The starting design is an antibody Fv modelled against an SseB protein N-terminal domain-containing protein from Streptomyces.

Target sequence, possibly a single domain: MTAVPPQETPYQPFDLGKELRALVLATAPRLFVVARIHPYEDTGESDVEIAAWGMAHEDGRTEVVGPGQRLVLASPERVEAWFSRGGVTAQLVWLAPATAASLGPGLAA

Starting design: VH: EVQLVQSGAEVKKPGSSVKVSCKASGYTSKYDIIHWVRQAPGQGLEWIGEILPHYNTKKYNQKFKDRATLTVDKSTSTAYMELSSLRSEDTAVYYCAREDLGSFILGYDVWGQGTLVTVSS VL: DIQMTQSPSSVSASVGDRVTITCKASQSVDEFYAWYQQKPGKSPKLLIYKASSLQSGVPSRFSDSGSGTDFTLTISSLQPEDFATYFCQQMYSSPYTFGGGTKVEIK

The predicted pose of the binder on its target:
Amino acid sequence: MTAVPPQETPYQPFDLGKELRALVLATAPRLFVVARIHPYEDTGESDVEIAAWGMAHEDGRTEVVGPGQRLVLASPERVEAWFSRGGVTAQLVWLAPATAASLGPGLAA
Amino acid sequence: EVQLVQSGAEVKKPGSSVKVSCKASGYTSKYDIIHWVRQAPGQGLEWIGEILPHYNTKKYNQKFKDRATLTVDKSTSTAYMELSSLRSEDTAVYYCAREDLGSFILGYDVWGQGTLVTVSS
Amino acid sequence: DIQMTQSPSSVSASVGDRVTITCKASQSVDEFYAWYQQKPGKSPKLLIYKASSLQSGVPSRFSDSGSGTDFTLTISSLQPEDFATYFCQQMYSSPYTFGGGTKVEIK
């Protein structure tokens, strides 16, 4: 008995919605929030709040936004430093990369 | 808008102490940092230290750490800078200035009017 | 401490002139610096922070360029109200040091 031939896969027609979702995922910047953390020395508890939302691009350029405010810095580390003053520590909390499930059909225009 | 109003001019003898007040009026937030900066006559600006009133956290220029004390009275929205063991080279205008960590601004966007402290025998 | 060396210490200029002020940090301060204007007998006023981010109400003739250690404040067409002393400040590492100042005077 010789080798079994590969099974042919039916041609799949072009699906604009699927192609748009794939393009979005391939080009999406990394999303994050800037969290400010200030531990209370007396209790060991921490005061935590969200200071800004942001996105980081492949070239390192990092943008954050807040109410009526926008800032662009050269790297995510510089954003972290920008919000870490006055004894307050800032930390970037990264969201998971977007997936086809998280974008949903409504994103396909 | 925040305004910072400082106490009046003072004349002091060497070896004494001075306590300058800085009252904030208008809306303030838990992220308003109060900085203290001085300027000797005809000279540049020198950073003394900062206090974040909400957390009562402080940072000092090491040059002043043994002589400067920063405090706050939250009930009156008033920050204080006390400088002890005064010398003639402490003669300067003392400023308080606000940095707003709640904004994306870097720098001190509100300044008090300044307090002249003269140290002479 | 990070030293901020500002030059020139003074400049004599006419209305309409282009004025350039430089500030050099003894080590990189990234984007963490600002420029202030101070008129005689008045408190400093924030002009620019982070490479051409103008403070509200600051005219667009003020601009900044540079990064790391070398920064330049430019007034593209000097106006009568611009005669003042200008300071840079680094906010990268405490103590947050200022430049020595540049006095812009009428020629």

Every structure and outcome here comes from computation, with nothing measured in an assay. Binder residues carry H: for the heavy chain or L: for the light, numbered sequentially along each chain; residues without a prefix are the target's.

In CDR-H3, H:Phe104 nestles among Ala52, Val64 to Gly66, Gln69 to Leu71, and Phe83. H:Leu101 lies against Arg85 and Val88, and H:Glu99 forms a salt bridge with Arg85. Elsewhere, H:Tyr55 meets His38, Tyr40 and Asp47, H:Lys30 pairs with Asp47 and Glu49, and the light chain covers Arg78 and Trp82. Each round changes the parent sequence, meaning the best design so far.

Problem: What does H:F104Y do to the interaction with the target?

Solution: It loosens the predicted interaction. The replacement adds a hydroxyl to a ring surrounded by Ala52, Val64, Leu71 and Phe83. Burying a polar group there may be costly, but the variant has no reliable pose to confirm this.

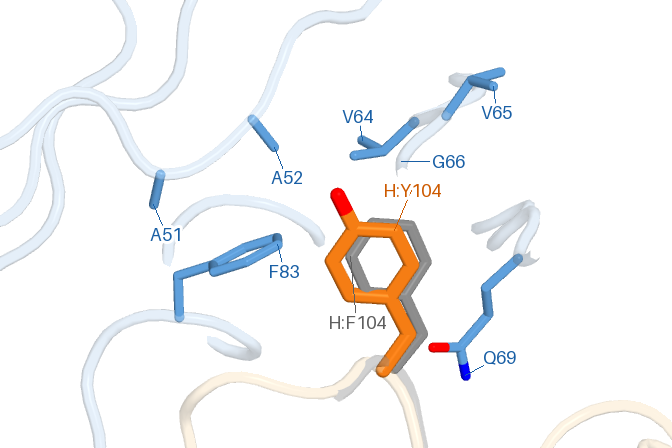
H:F104Y near Ala52, Val64 and Phe83, with the old side chain gray, the new one orange and target residues blue. Dashes in these pictures mark polar contacts in a single prediction; a bond that most other predictions lack is treated as absent in the text.

Problem: Is the H:L101F variant a weaker or stronger partner for the target?

Solution: Stronger, by prediction, and it becomes the parent sequence. Phenylalanine keeps leucine's backbone hydrogen bond to Arg36 and its contacts with Arg85 and Val88, while adding packing against Arg36, Phe83 and Ser84. The flat ring probably fills this arginine-flanked space better. H:Phe104 also gains a backbone hydrogen bond to Trp82, although H:Thr57 loses its bond to Gly86.

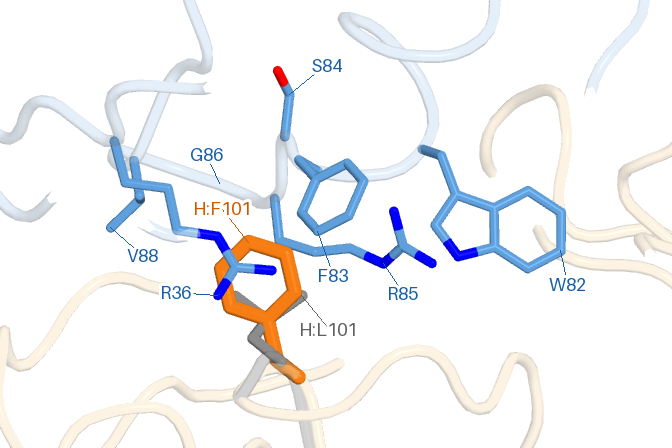
H:L101F among Arg36, Phe83, Ser84 and Arg85.

Problem: Could H:E50H/H:F101Q/H:F104Y give the binder a tighter hold?

Solution: No, the modelled hold is looser. H:His50 settles against Gly86, and H:Gln101 and H:Tyr104 both hydrogen-bond to the target's backbone. However, the glutamine gives up packing with Phe83 and Val88, and the tyrosine loses Leu71. The new bonds apparently fail to repay the lost nonpolar contact.

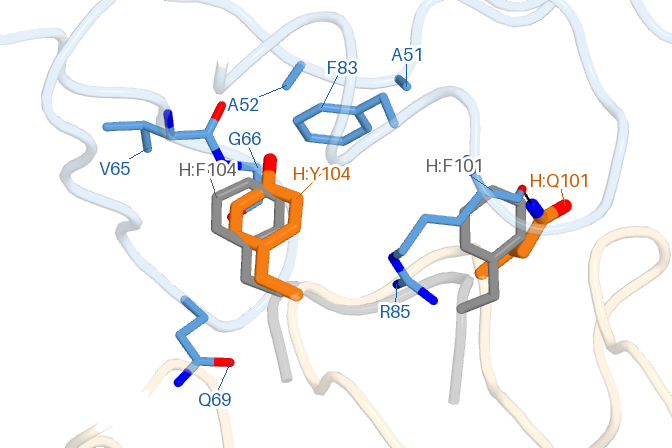
H:F104Y and H:F101Q with Val65, Gly66, Phe83 and Arg85.

Problem: What does H:F101L/H:L106P/L:Y96L do to affinity for the target?

Solution: It lowers the predicted affinity. Restoring H:Leu101 leaves only Arg85 as its packing partner. H:Pro106 still meets Trp82, and neither L:Tyr96 nor L:Leu96 consistently reaches the target. Undoing the earlier gain is a likely cause, though the other replacements may contribute.

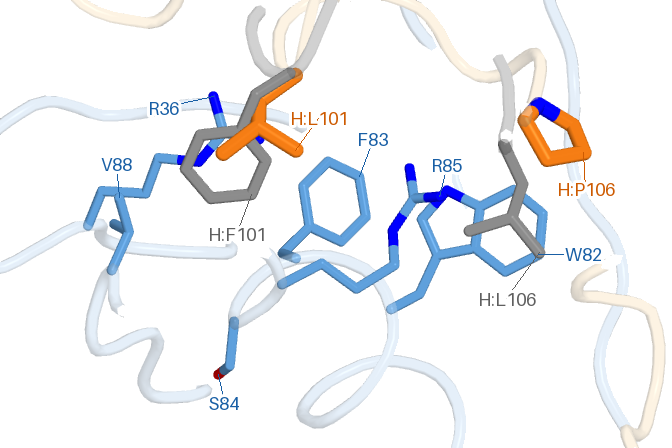
H:F101L and H:L106P beside Arg36, Trp82 and Arg85.

Problem: How does H:F101D/L:F32W/L:A51W stack up against the parent sequence?

Solution: Far behind it in predicted binding. Aspartate puts a short, charged group where the H:Phe101 ring spans Arg36, Phe83 and Arg85. The tryptophans enlarge L:Phe32, already against Arg78, Ala81 and Trp82, and L:Ala51, which grazes Leu71 and Val72. Lost packing and crowding are both plausible, but there is no dependable structure to distinguish them.

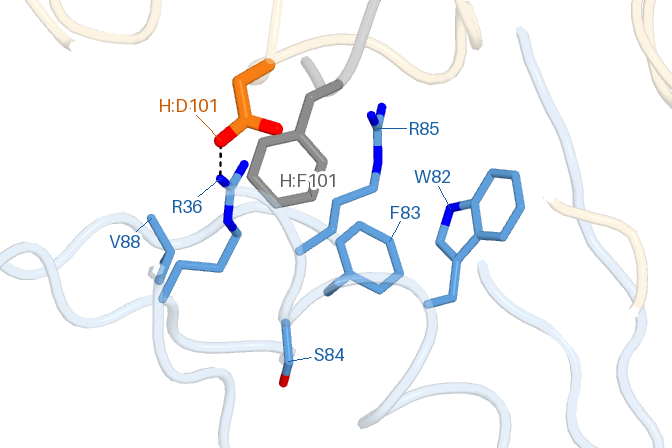
H:F101D with Arg36, Phe83 and Arg85.

Problem: What does H:T57Q/L:A51V/L:S53E do to the strength of the complex?

Solution: It greatly weakens the modelled complex. H:Gln57 reaches further than threonine and hydrogen-bonds to the Pro39 backbone, L:Val51 loses alanine's faint contacts, and L:Glu53 just brushes Arg70. Elsewhere the salt bridge from H:Lys30 to Glu49 disappears. These mixed changes do not readily explain so large a drop.

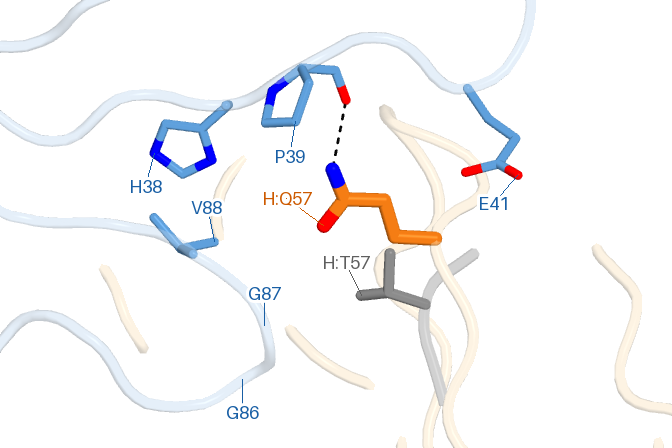
H:T57Q near His38, Pro39 and Gly87.

Problem: How does L:Y96W affect the interaction?

Solution: It loosens the computed interaction. Tyrosine makes no lasting target contact, and tryptophan only grazes Arg85. Meanwhile, hydrogen bonds from H:Phe104 to Trp82 and from L:Glu31 to Ala74 are lost. In this setting the larger ring may disturb the interface while offering little in return.

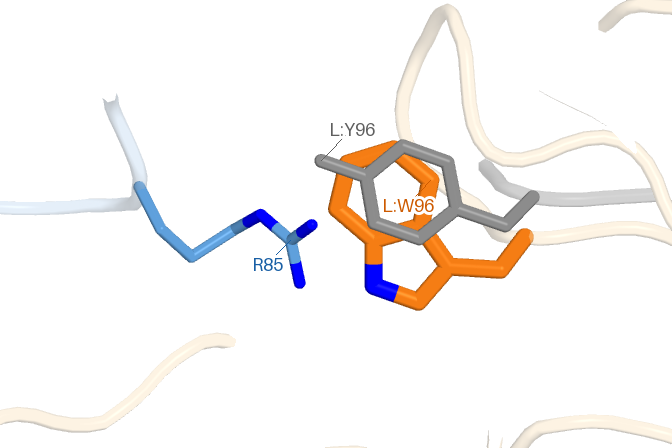
L:Y96W beside Arg85.

Problem: Does H:I33L make a weaker or stronger partner?

Solution: A much weaker one, by prediction. The side chain's contact moves from Arg85 to Gly86, while H:Tyr55 loses Val88, H:Phe101 loses Ser84 and H:Phe104 loses Ala52. Leucine differs from isoleucine only in branching, yet in this parent sequence that seems enough to unsettle the aromatic contacts.

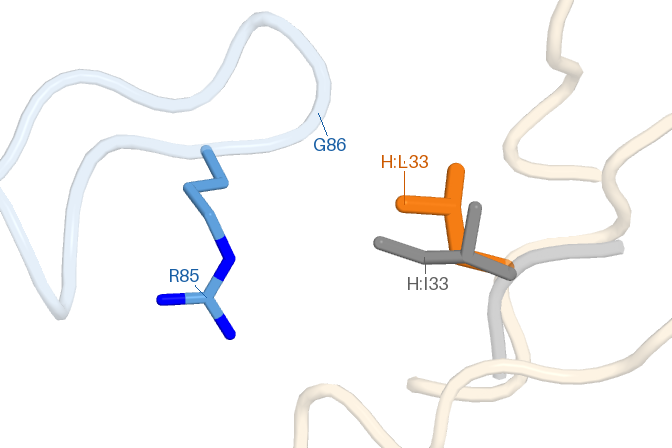
H:I33L next to Arg85 and Gly86.

Problem: Could H:N56G/L:F32L/L:Y96W tighten the binder's hold?

Solution: Yes, a tighter hold is predicted, and all three replacements are carried forward. The binder shifts on the target. L:Leu32 keeps Trp82 but trades Arg78 and Ala81 for Leu73, H:Gly56 comes just within reach of Glu41, and H:Glu50 gains a hydrogen bond to the Gly86 backbone.

L:Trp96 now lies against Arg85, a pairing that suits an electron-rich ring and a positive side chain. Since this replacement fares worse alone, any benefit from it probably depends on its companions and the new pose.

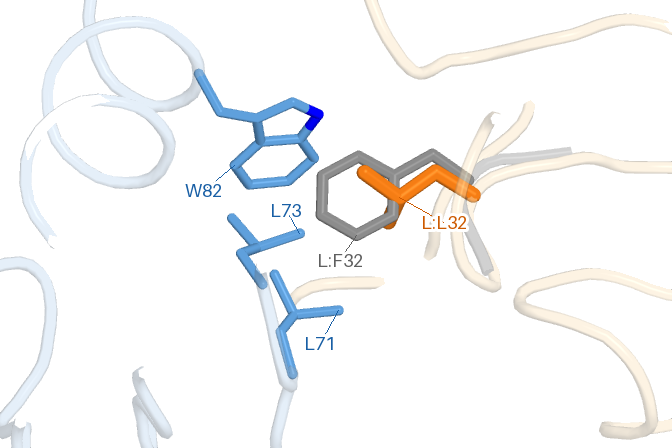
L:F32L near Leu71, Leu73 and Trp82, with the old binder overlaid on the new pose.

Problem: What happens to affinity with H:Y55R/H:F101N/H:S103N?

Solution: Predicted affinity falls sharply. The round removes the ring lying on His38, Tyr40 and Asp47 and the ring among Arg36, Trp82, Phe83 and Arg85, whereas H:Ser103 has little contact to lose. The missing aromatic surfaces are a likely cause, although the variant cannot be placed on the target with confidence.

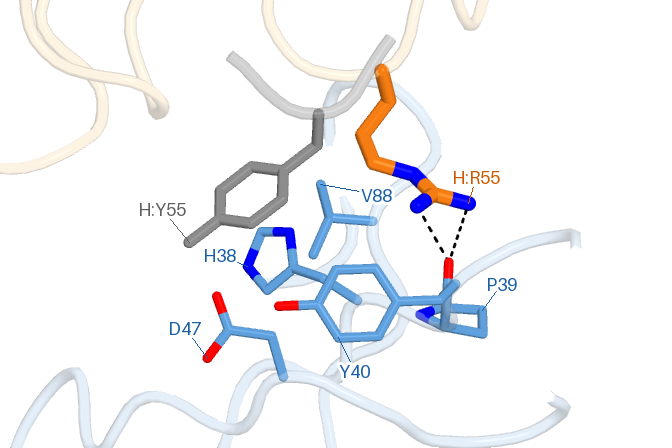
H:Y55R with His38, Tyr40 and Asp47.

Problem: Where does H:K58S/L:K50D/L:W96F stand relative to the parent sequence?

Solution: Behind it in computed binding. L:Lys50 hydrogen-bonds to Gln69 and the Arg70 backbone and rests on Leu71, while the shorter aspartate hardly reaches Gln69. H:Ser58 loses lysine's backbone bond to Gly86. L:Phe96 still meets Arg85, so the lysine replacements look the likelier causes.

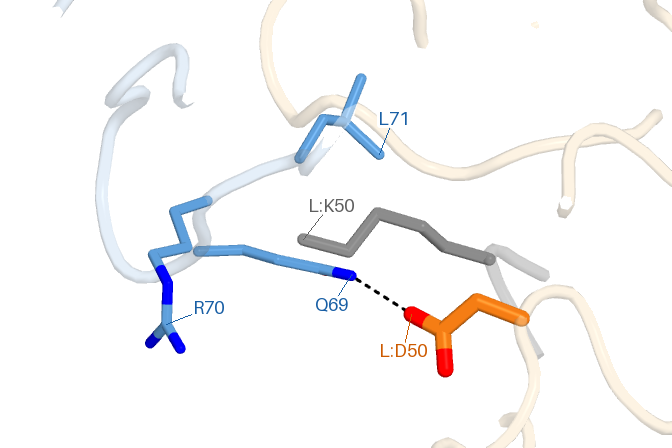
L:K50D facing Gln69, Arg70 and Leu71.

Problem: How does H:I33L/H:L52Y/H:S103I change the strength of the complex?

Solution: It strengthens the modelled complex, giving a new parent sequence. Where H:Leu52 meets only Gly86, tyrosine also contacts His38, Arg85 and Val88 and hydrogen-bonds to Arg36. A ring with a polar tip seems well suited to this partly charged surface. H:Ile103 rests against Pro67 and Gly68, a loop that serine only skims.

H:Leu33, harmful alone in an earlier parent sequence, makes only glancing contact and may simply be tolerated here. The round does not isolate any one replacement.

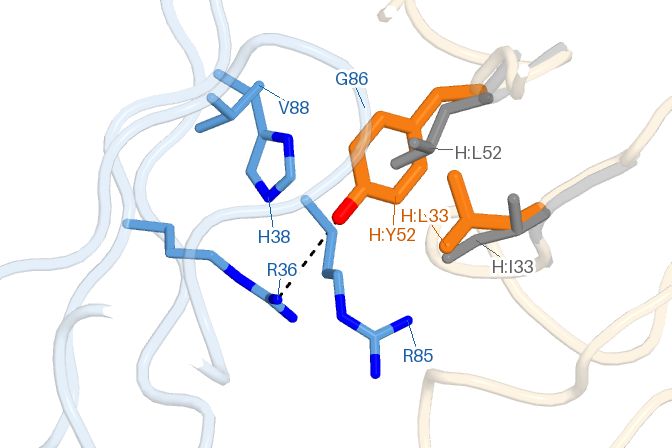
H:L52Y and H:I33L with Arg36, His38, Arg85 and Gly86.

Problem: What does H:Y31P/H:T57V/H:G102N do to the interaction?

Solution: It loosens the predicted interaction considerably. H:Pro31 loses tyrosine's contacts with His38 and Glu49. H:Val57, lacking threonine's hydroxyl, drops the hydrogen bond to Gly86 and moves from Pro39 and Val88 to Gly87. H:Asn102 merely brushes Arg36. H:Tyr52 and H:Lys58 also let go of Gly86, suggesting a wider loss of fit along CDR-H2.

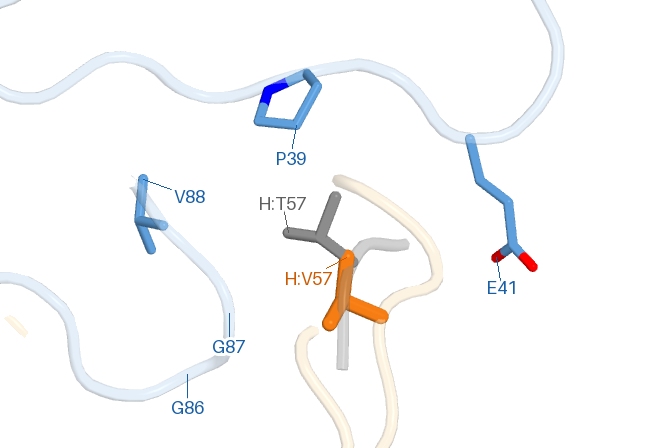
H:T57V near Pro39, Gly86, Gly87 and Val88.

Problem: Is the H:I105L variant a weaker or stronger partner?

Solution: Neither, by prediction, so the parent sequence stays. Both side chains only graze Gln69, which probably leaves little for a change in branching to affect.

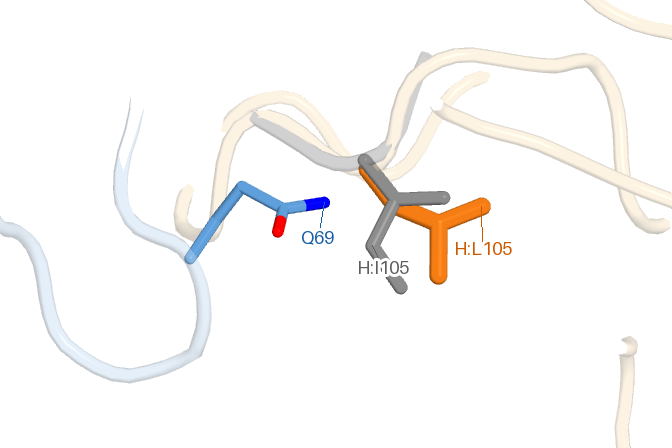
H:I105L beside Gln69.

Problem: Could H:T57L/H:F101Y/H:I103Y give a tighter hold on the target?

Solution: No, a much looser hold is expected. H:Leu57 keeps Pro39 and Val88 but loses the hydrogen bond to Gly86. H:Tyr101 hydrogen-bonds to Arg36 and the Trp82 backbone but leaves Phe83, and H:Tyr103 loses Pro67. H:Tyr52 also parts from His38 and Arg85. The added bonds appear unable to offset these losses.

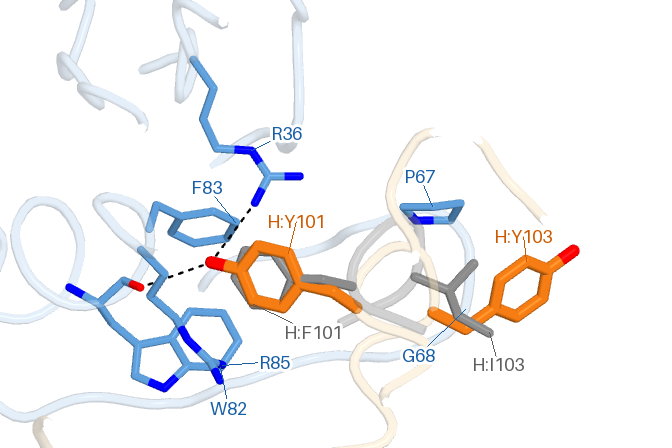
H:F101Y and H:I103Y with Arg36, Pro67, Gly68, Trp82 and Phe83.

Problem: What does H:K59D/H:F104L/L:L32F do to affinity?

Solution: It leaves predicted affinity about unchanged and is not kept. H:Asp59 meets Gly86 as lysine does, and L:Phe32 exchanges Trp82 for Leu71. H:Leu104 retains Gln69 and Phe83 but loses Ala52, Gly66, Leu71 and Trp82. A smaller nonpolar side chain may suffice there, or the other replacements may compensate.

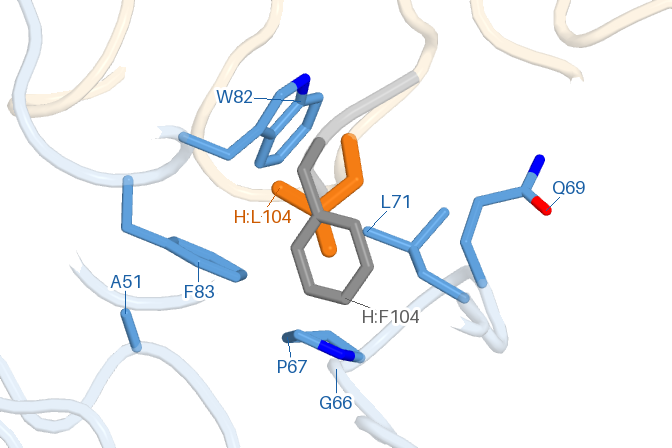
H:F104L among Gln69, Leu71, Trp82 and Phe83.

Problem: How does L:M91Y compare with the parent sequence?

Solution: Roughly level in modelled binding, so methionine stays. The backbone hydrogen bond to Trp82 survives, and tyrosine adds packing against that residue, while L:Leu32 moves from Leu73 to Leu71. The extra contact brings no evident gain.

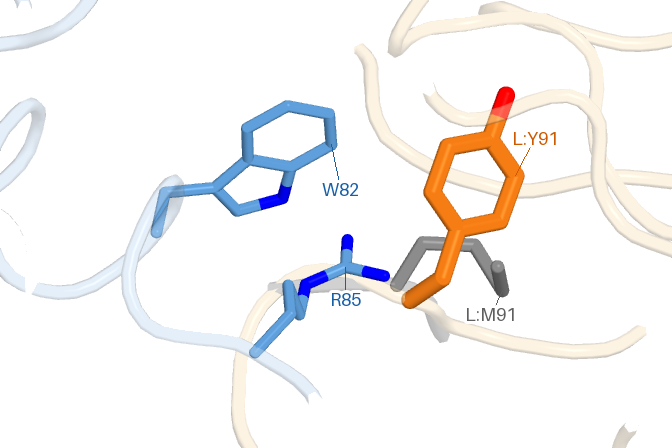
L:M91Y near Trp82 and Arg85.

The best design overall carries H:I33L/H:L52Y/H:N56G/H:L101F/H:S103I and L:F32L/L:Y96W, and is predicted to bind far better than the starting design.

Final design: VH: EVQLVQSGAEVKKPGSSVKVSCKASGYTSKYDLIHWVRQAPGQGLEWIGEIYPHYGTKKYNQKFKDRATLTVDKSTSTAYMELSSLRSEDTAVYYCAREDFGIFILGYDVWGQGTLVTVSS VL: DIQMTQSPSSVSASVGDRVTITCKASQSVDELYAWYQQKPGKSPKLLIYKASSLQSGVPSRFSDSGSGTDFTLTISSLQPEDFATYFCQQMYSSPWTFGGGTKVEIK

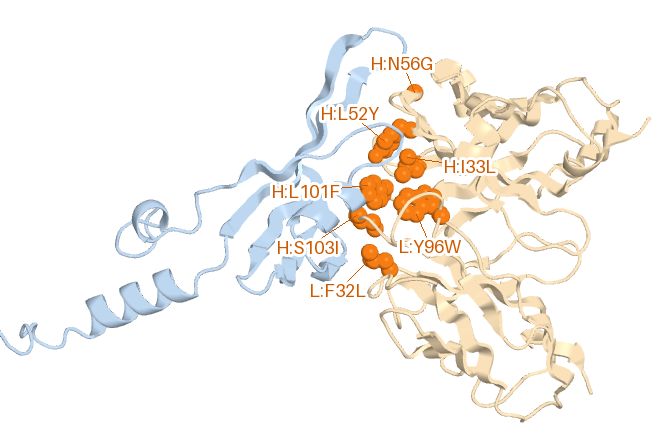
The whole final complex, with the target pale blue, the binder pale orange and side chains that differ from the start as orange spheres.

Against this target, the predictions favor nonpolar packing around Trp82 and Phe83 and aromatic rings beside Arg36 and Arg85. H:Phe101 has the clearest support, as it improves the design by itself. H:Phe104 suits the neighbouring hydrophobic site, where tyrosine does worse and leucine is tolerated in one combination. H:Tyr52 and L:Trp96 against Arg85, H:Ile103 on Pro67, and L:Leu32 between Leu73 and Trp82 are favored as parts of combinations.

Around that core, the predictions favor keeping the rings of H:Tyr31 and H:Tyr55 on His38, the small hydroxyl-bearing H:Thr57 by Gly86, and the long L:Lys50 reaching Gln69, although this evidence also comes from combined replacements. They argue against making H:Phe101 or H:Phe104 more polar, even when that adds hydrogen bonds. They also call for judging each replacement in context, since H:I33L and L:Y96W each lower predicted binding alone, yet both belong to the best design.